Mutations in a minibinder against a DUF937 domain-containing protein

The target was a DUF937 domain-containing protein from Alphaproteobacteria.

Target sequence: MGLFDELAGVVENAIKSHPGGLGGVMNDALTHLGGIDGVVKTLNEAGLGAKVNSWLGEGPNTPITADEIKNALAPEHLQQIASKLGVPPNLVAEVLAQHLPSAVSGSAKR

Starting binder, our first reference: SKEELRLARRIIKAMEEFAKKNFGLGKDALKNLVMNEDSTKEFAEERLGMKGDPMFRIVFEIIMHIIRKMLKNQ

Folding the sequences together gives this model.
């Protein structure tokens, strides 16, 4: 049995044990941050209001990076979310970066 | 999801090919993947044609996390 076969087995088990996948991580992180409203407030306070405004308005969403998420959240908040979910902080940041613009934009229906 | 599993298998295979090409498949292969993370990521992205794909980035981060945990247990 090769080293990469062992890696594949462990990775597949990790993916299977989170059946909610990225949606589950996103939903749990949002709940911890106080929902869409809480996230918007947090990002505005961190100086990312222009990005948030692009998501709330019409037109293309300005992207946000995982590094910007990590800088906007207090380090203890990111680690608390990661610990509660049983995932690394970097994964939480990546999931938020990829899905948060769409989640905020979708909730902004007038 | 099935799509995440399929992608994970493809990324791990690309990592194996990268390790074989650049430093061999010995005991240190996983360590060398972590030490060369940017190059490994670039090779896997090019190999799979998925540069900039959000699912690739997230699955790749899961794989790297697990490799780092395996190295800690050695």
């Amino acid at each position: 049995m090769g080293l990469f076969d062992e890696l594949a087995g462990v990775v597949e088990n990790a993916i299977k044990s989170h059946p909610g996948g990225l949606g589950g991580v996103m939903n749990d992180a949002l709940t911890h941050l106080g929902g869409i409203d809480g996230v918007v407030k947090t990002l505005n306070e961190a100086g990312l209001g222009a990005k948030v405004n692009s998501w709330l308005g019409e037109g293309p969403n300005t992207p946000i990076t995982a590094d910007e998420i990590k800088n906007a959240l207090a380090p203890e908040h990111l680690q608390q979310i990661a610990s509660k979910l049983g995932v690394p902080p970097n994964l939480v940041a990546e999931v938020l970066a990829q899905h948060l613009p769409s989640a905020v934009s979708g909730s902004a229906k007038r | 999801s099935k799509e995440e599993l399929r992608l994970a298998r493809r990324i791990i295979k690309a990592m194996e090919e990268f390790a074989k090409k650049n430093f061999g498949l010995g005991k240190d292969a996983l360590k060398n993947l972590v030490m060369n993370e940017d190059s490994t990521k670039e090779f896997a992205e090019e190999r799979l044609g998925m540069k900039g794909d959000p699912m690739f980035r997230i699955v790749f981060e899961i794989i790297m996390h697990i490799i780092r945990k395996m190295l800690k247990n050695q």

All the structures and binding effects here came from computational prediction, and none from a laboratory measurement.

1. We began with A8N, in the binder's first helix, where alanine grazed target V11 and I15. Predicted binding dropped sharply, and the variant could not be placed reliably. A larger, polar side chain probably fitted poorly against those hydrophobic residues.

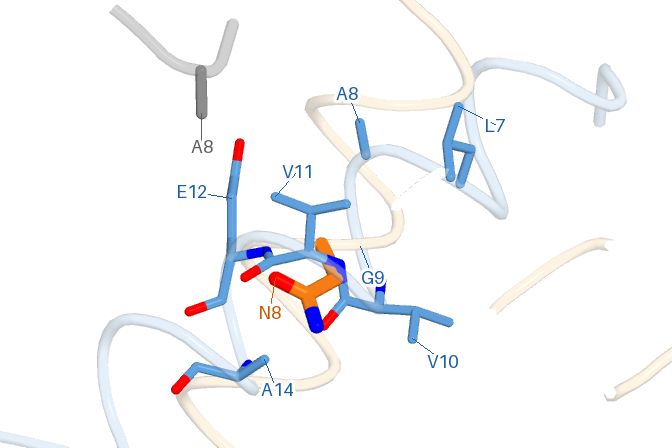
A8N overlaid on the reference pose, with the old side chain gray, the new one orange, and target residues, including V11 and E12, blue. Each close-up shows one of several predicted models, with close polar atoms joined by dashes; some don't hold up in repeat predictions, and the text doesn't count them.

2. Next came E4M, P54Y and R57N. Binder E4 brushed target I15 and L22, while in the third helix P54 rested on target Q98 and R57 formed a salt bridge with target E94. The modelled interface became weaker. The new pose was uncertain, and no mutation could be singled out.

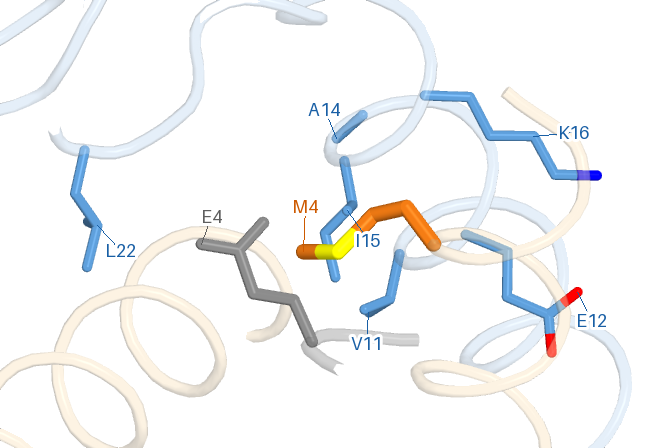
E4M overlaid near target I15 and L22.

3. This variant combined E16V, L33S and P54S. Binder E16 and second-helix L33 lay against target F4, and P54 against target Q98. Estimated affinity was far below the reference's. No dependable pose emerged, but serine at 33 may have removed hydrophobic cover from the phenylalanine.

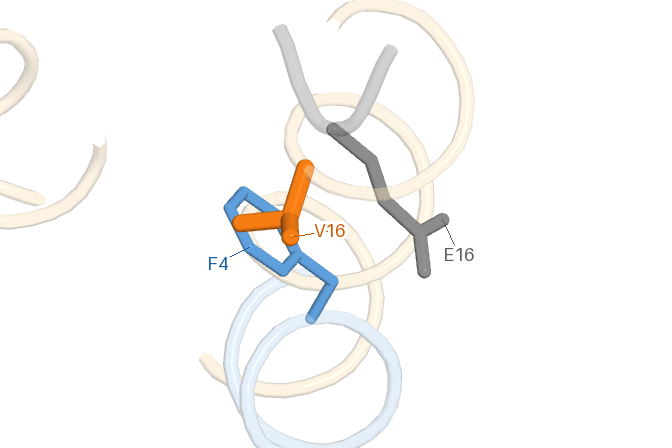
E16V overlaid near target F4.

4. E16K reversed the charge of a side chain touching target F4. Per the model, it probably did not alter affinity, and the reference stayed. Lysine kept the contact, although binder I12 lost its own with that ring. Perhaps the side chain's carbon stem mattered more than its charge.

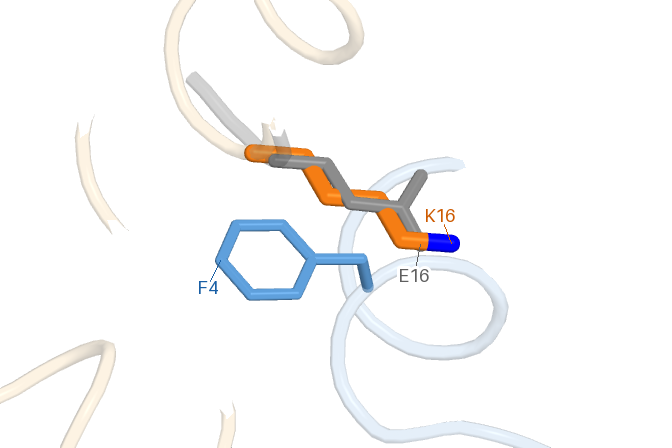
E16K beside target F4.

5. R47K, I58S and H65F came together. Binder R47 had no lasting contact, I58 touched target L22 and Q98, and H65 touched target P88. Predicted binding persisted essentially unchanged, and none was kept. S58 hydrogen-bonded to target Q98, F65 still met the proline, and binder E4 engaged target L22, possibly offsetting the lost isoleucine packing.

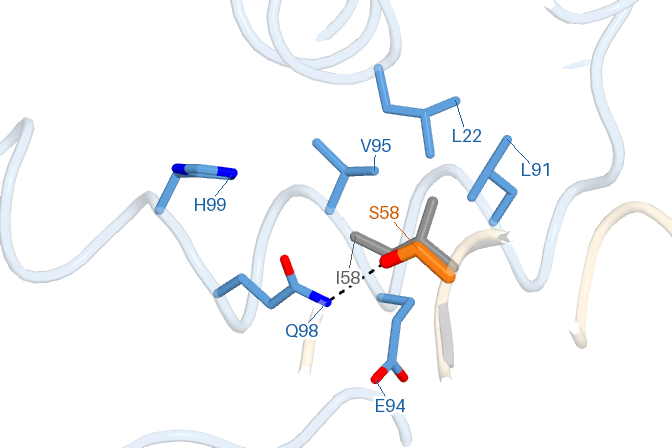
I58S among target L22, L91 and Q98.

6. I62L, I66S and M70D altered the third helix, where I62 met target L91, I66 met target L7, V10 and V11, and M70 met target L7. Relative to the reference, computed binding deteriorated. The new contacts were unresolved, but serine and aspartate were presumably poor partners for this hydrophobic surface.

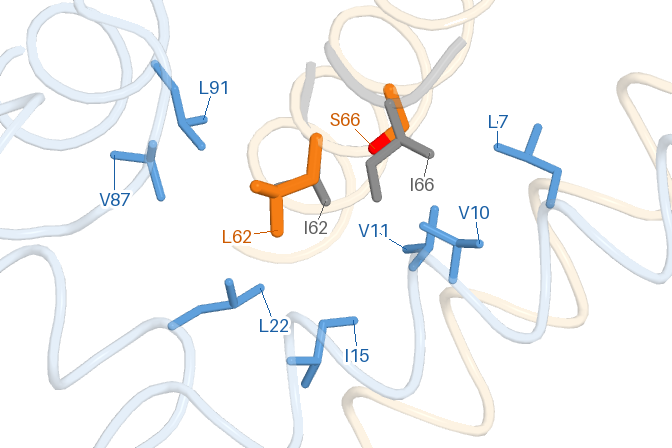
I62L and I66S with target L7, V10, V11 and L91.

7. Then came E4R, L5A and L30A. Binder E4 skimmed target I15 and L22, L5 leaned on target E12, I15 and K16, and L30 covered target L3 and F4. Predicted binding fell steeply, leaving the placement uncertain. Trimming both leucines plausibly cost packing, though the charge reversal could also have contributed.

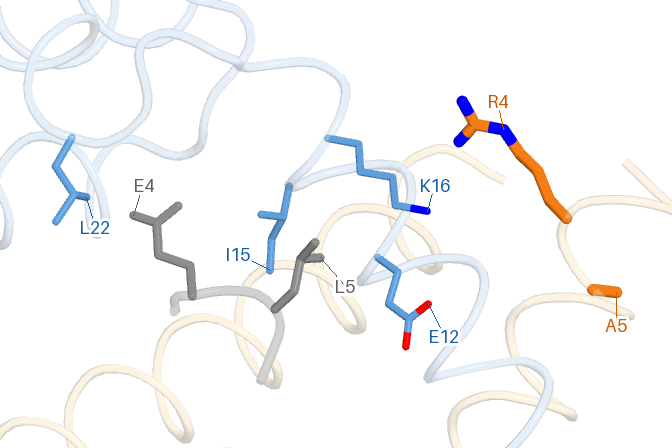
L5A and E4R overlaid near target E12, I15, K16 and L22.

8. L5K, R9K and I62F followed. Binder L5 touched target E12, I15 and K16, R9 formed a salt bridge with that glutamate, and I62 touched target L91. The modelled interface became much weaker, with no trustworthy pose. Placing a charge against target I15 was one possible cause.

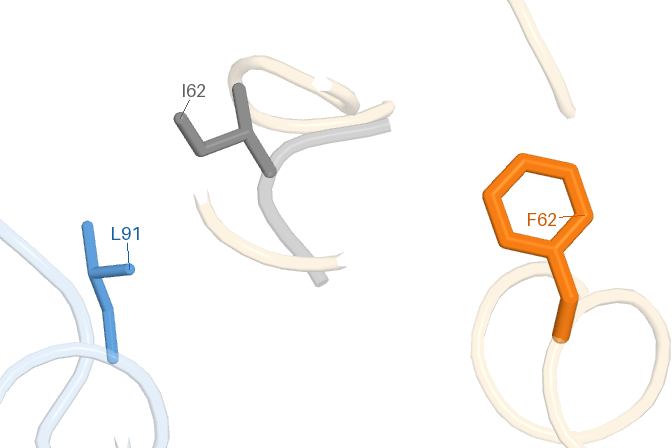
I62F overlaid near target L91.

9. E16V, P54T and H65V replaced residues resting on target F4, Q98 and P88, respectively. Affinity was estimated to be lower than the reference's. No reliable contacts were available to explain this, although all three newcomers were beta-branched, a shape that helices tend to disfavor.

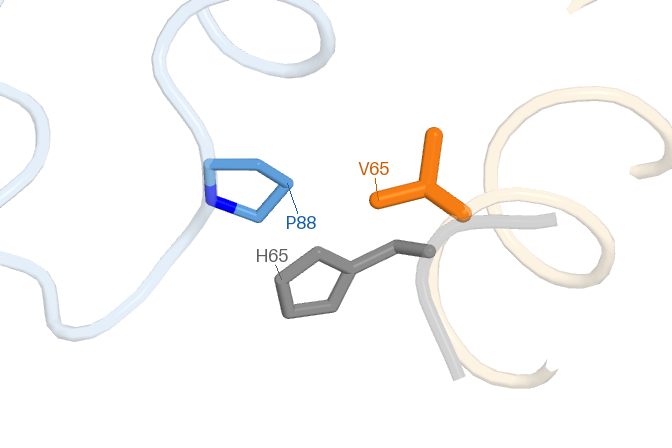
H65V overlaid near target P88.

10. E61L removed a third-helix negative charge that sat close to another, target E94. According to the model, it probably lowered affinity. Relieving an apparent repulsion was not enough, and the uncertain pose offered no explanation.

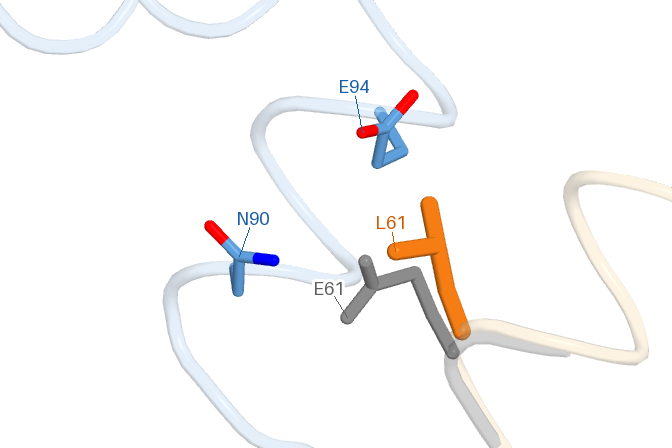
E61L overlaid near target N90 and E94.

11. P54K changed the proline lying against target Q98. Predicted binding deteriorated badly, and the binder found no convincing position. Proline's rigidity may have helped shape the early part of the third helix.

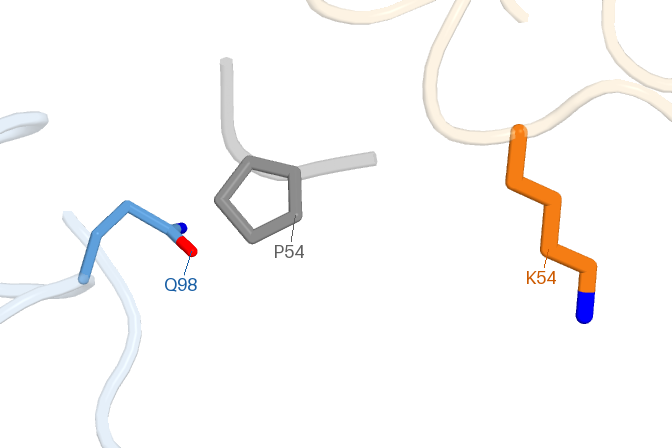
P54K overlaid near target Q98.

12. I62Y replaced the third-helix isoleucine touching target L91. Computed binding improved, and this variant became the reference. Tyrosine reached target A14, I15, H18, L22, V87 and L91, hydrogen-bonding to the histidine. Binder E4 also gained contacts with target G21 and L22, and binder E61 no longer crowded target E94. The ring probably filled a hydrophobic hollow while its hydroxyl found a polar partner.

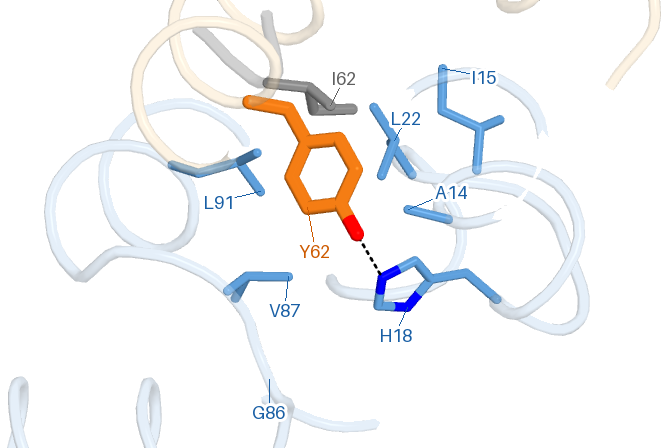
I62Y among target A14, I15, H18, L22, V87 and L91.

13. L30Y changed a second-helix leucine that covered target L3 and F4. Predicted binding stayed level, so the reference stood. Tyrosine touched target L3 and L7 and hydrogen-bonded to the former's backbone, apparently an even trade for the phenylalanine contact.

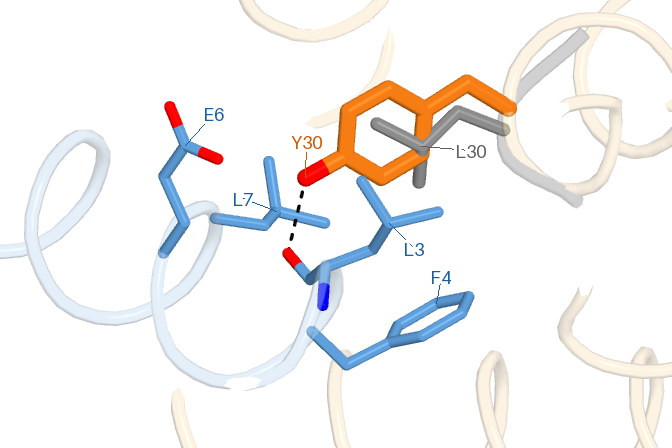
L30Y with target L3, F4 and L7.

14. E61S shortened a glutamate that by now lay against target N90 and L91, hydrogen-bonding to the asparagine. The modelled interface became neither stronger nor weaker, and serine was not retained. It only grazed target L91, suggesting that glutamate's contacts brought little net benefit.

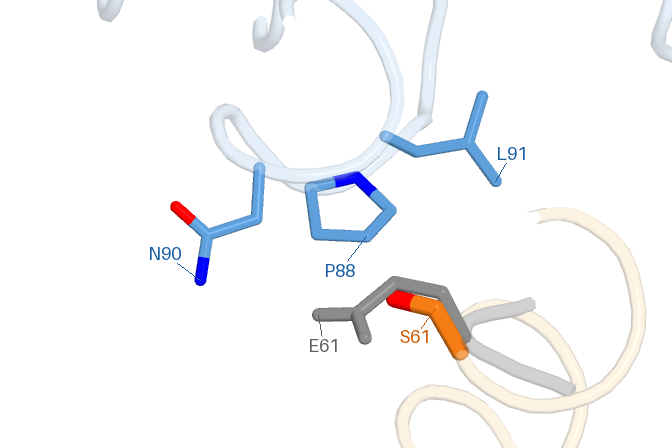
E61S near target P88, N90 and L91.

15. L5I, E16K and E61L were combined. Binder L5 touched target E12, I15 and K16, E16 touched target F4, and E61 touched target N90 and L91. Estimated affinity was far higher than the reference's, and all three were carried forward. Each kept its packing partners, while the hydrogen bond at 61 disappeared and binder M70 left target V10, so the contacts did not explain the gain. E16K alone had been neutral and E61L alone harmful, both before Y62 arrived, so the surrounding sequence may have mattered.

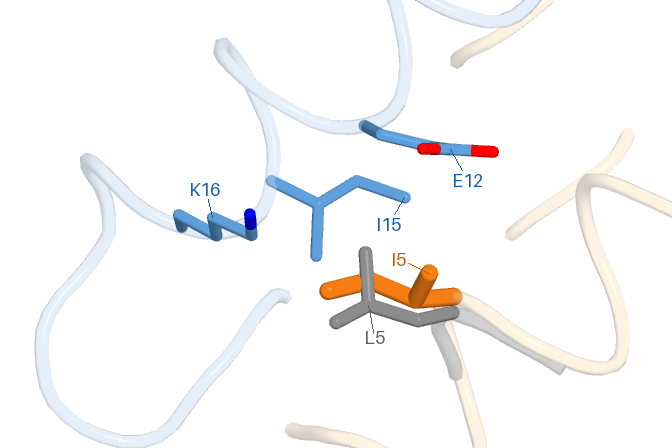
L5I beside target E12, I15 and K16.

16. Next were A19Q, L30Y and R57K. First-helix A19 brushed target F4, L30 covered target L3 and F4, and R57 formed a salt bridge with target E94. Per the model, the set probably boosted affinity, and it became the reference. Q19 settled against target F4, Y30 again bonded to the target L3 backbone, and K57 touched target E94 without a salt bridge. Binder P54 and I58 gained contacts with target Q98, and binder M70 regained target V10. Fuller coverage may have helped, but no mutation could take sole credit.

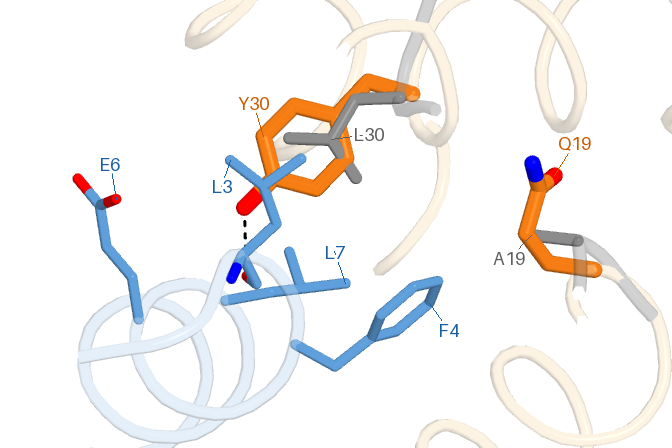
L30Y and A19Q with target L3, F4 and L7.

17. Two reversions, Y30L and K57R, accompanied I58S. Binder Y30 met target L3 and L7, K57 met target E94, and I58 nestled among target L22, L91, V95 and Q98. Predicted binding deteriorated greatly. The salt bridge returned, but position 30 lost its hydrogen bond and serine scarcely reached its neighbors. Lost packing at 58 was a plausible contributor, although I58S had been tolerated in the fifth variant's different setting.

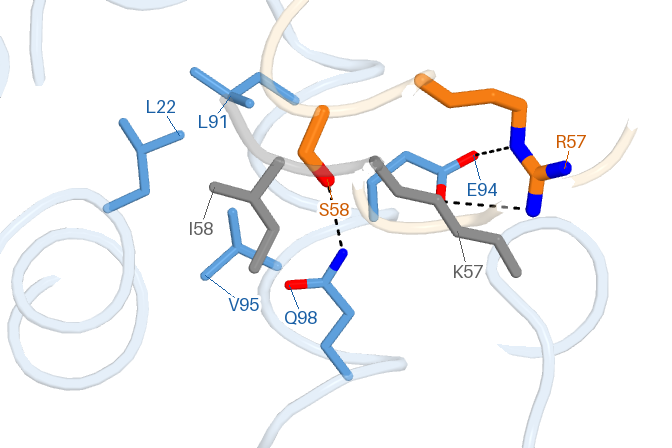
I58S and K57R with target L22, L91, E94, V95 and Q98.

18. K16V, I66M and M70Q followed. Binder K16 touched target F4, I66 touched target V10 and V11, and M70 touched target E6, L7 and V10. Against the reference, computed binding worsened severely. The binder shifted, none of the new residues held a lasting contact, and binder Q19, L25 and A29 left target F4. Together, the original residues probably helped seat the binder along that target helix.

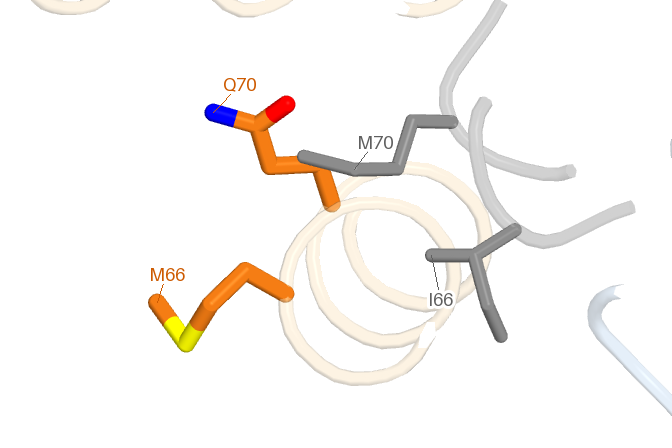
I66M and M70Q, with the reference binder overlaid on the variant's pose and no target residue close enough to draw.

19. E4D shortened a glutamate that lay against target G21 and L22 and hydrogen-bonded to the backbone of target L22 and G23. Predicted binding dropped sharply. The binder adopted a different pose, with D4 near the like charge of target D28. Aspartate, one carbon shorter, probably could not reach the same backbone groups.

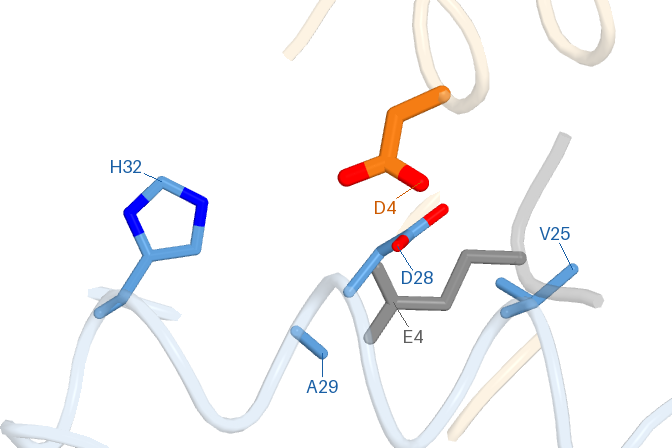
E4D near target V25, D28 and H32, with the reference binder overlaid on the variant's pose.

The best design was variant 16, carrying L5I, E16K, A19Q, L30Y, R57K, E61L and I62Y. Its interface was modelled with confidence, and its predicted binding was far better than the starting binder's.

Final sequence: SKEEIRLARRIIKAMKEFQKKNFGLGKDAYKNLVMNEDSTKEFAEERLGMKGDPMFKIVFLYIMHIIRKMLKNQ

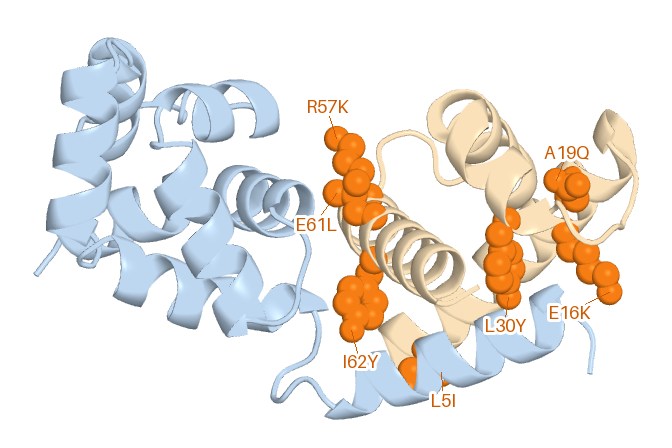
The final complex, with the target pale blue, the binder pale orange, and side chains that differ from the start as orange spheres.

So what did this target want? The predictions favored hydrophobic cover along its first helix: binder I5, I12, I63, I66, I67 and M70 against the stripe of target L7, V10, V11 and I15, with binder K16, Q19, L25, A29 and L33 surrounding target F4. They favored tyrosine at binder 62, the only mutation that helped alone, with I58 packing nearby. Polar contacts in the best model included binder E4 and Y30 with the target backbone, and binder R9 with target E12. Binder position 16 accepted either charge, while leucine at 61 was favored only in combination. The predictions argued against shortening binder E4, putting asparagine at 8 or lysine at 54, and, less conclusively because those mutations came in groups, using valine at 16 or small or polar residues at 5, 33, 66 and 70.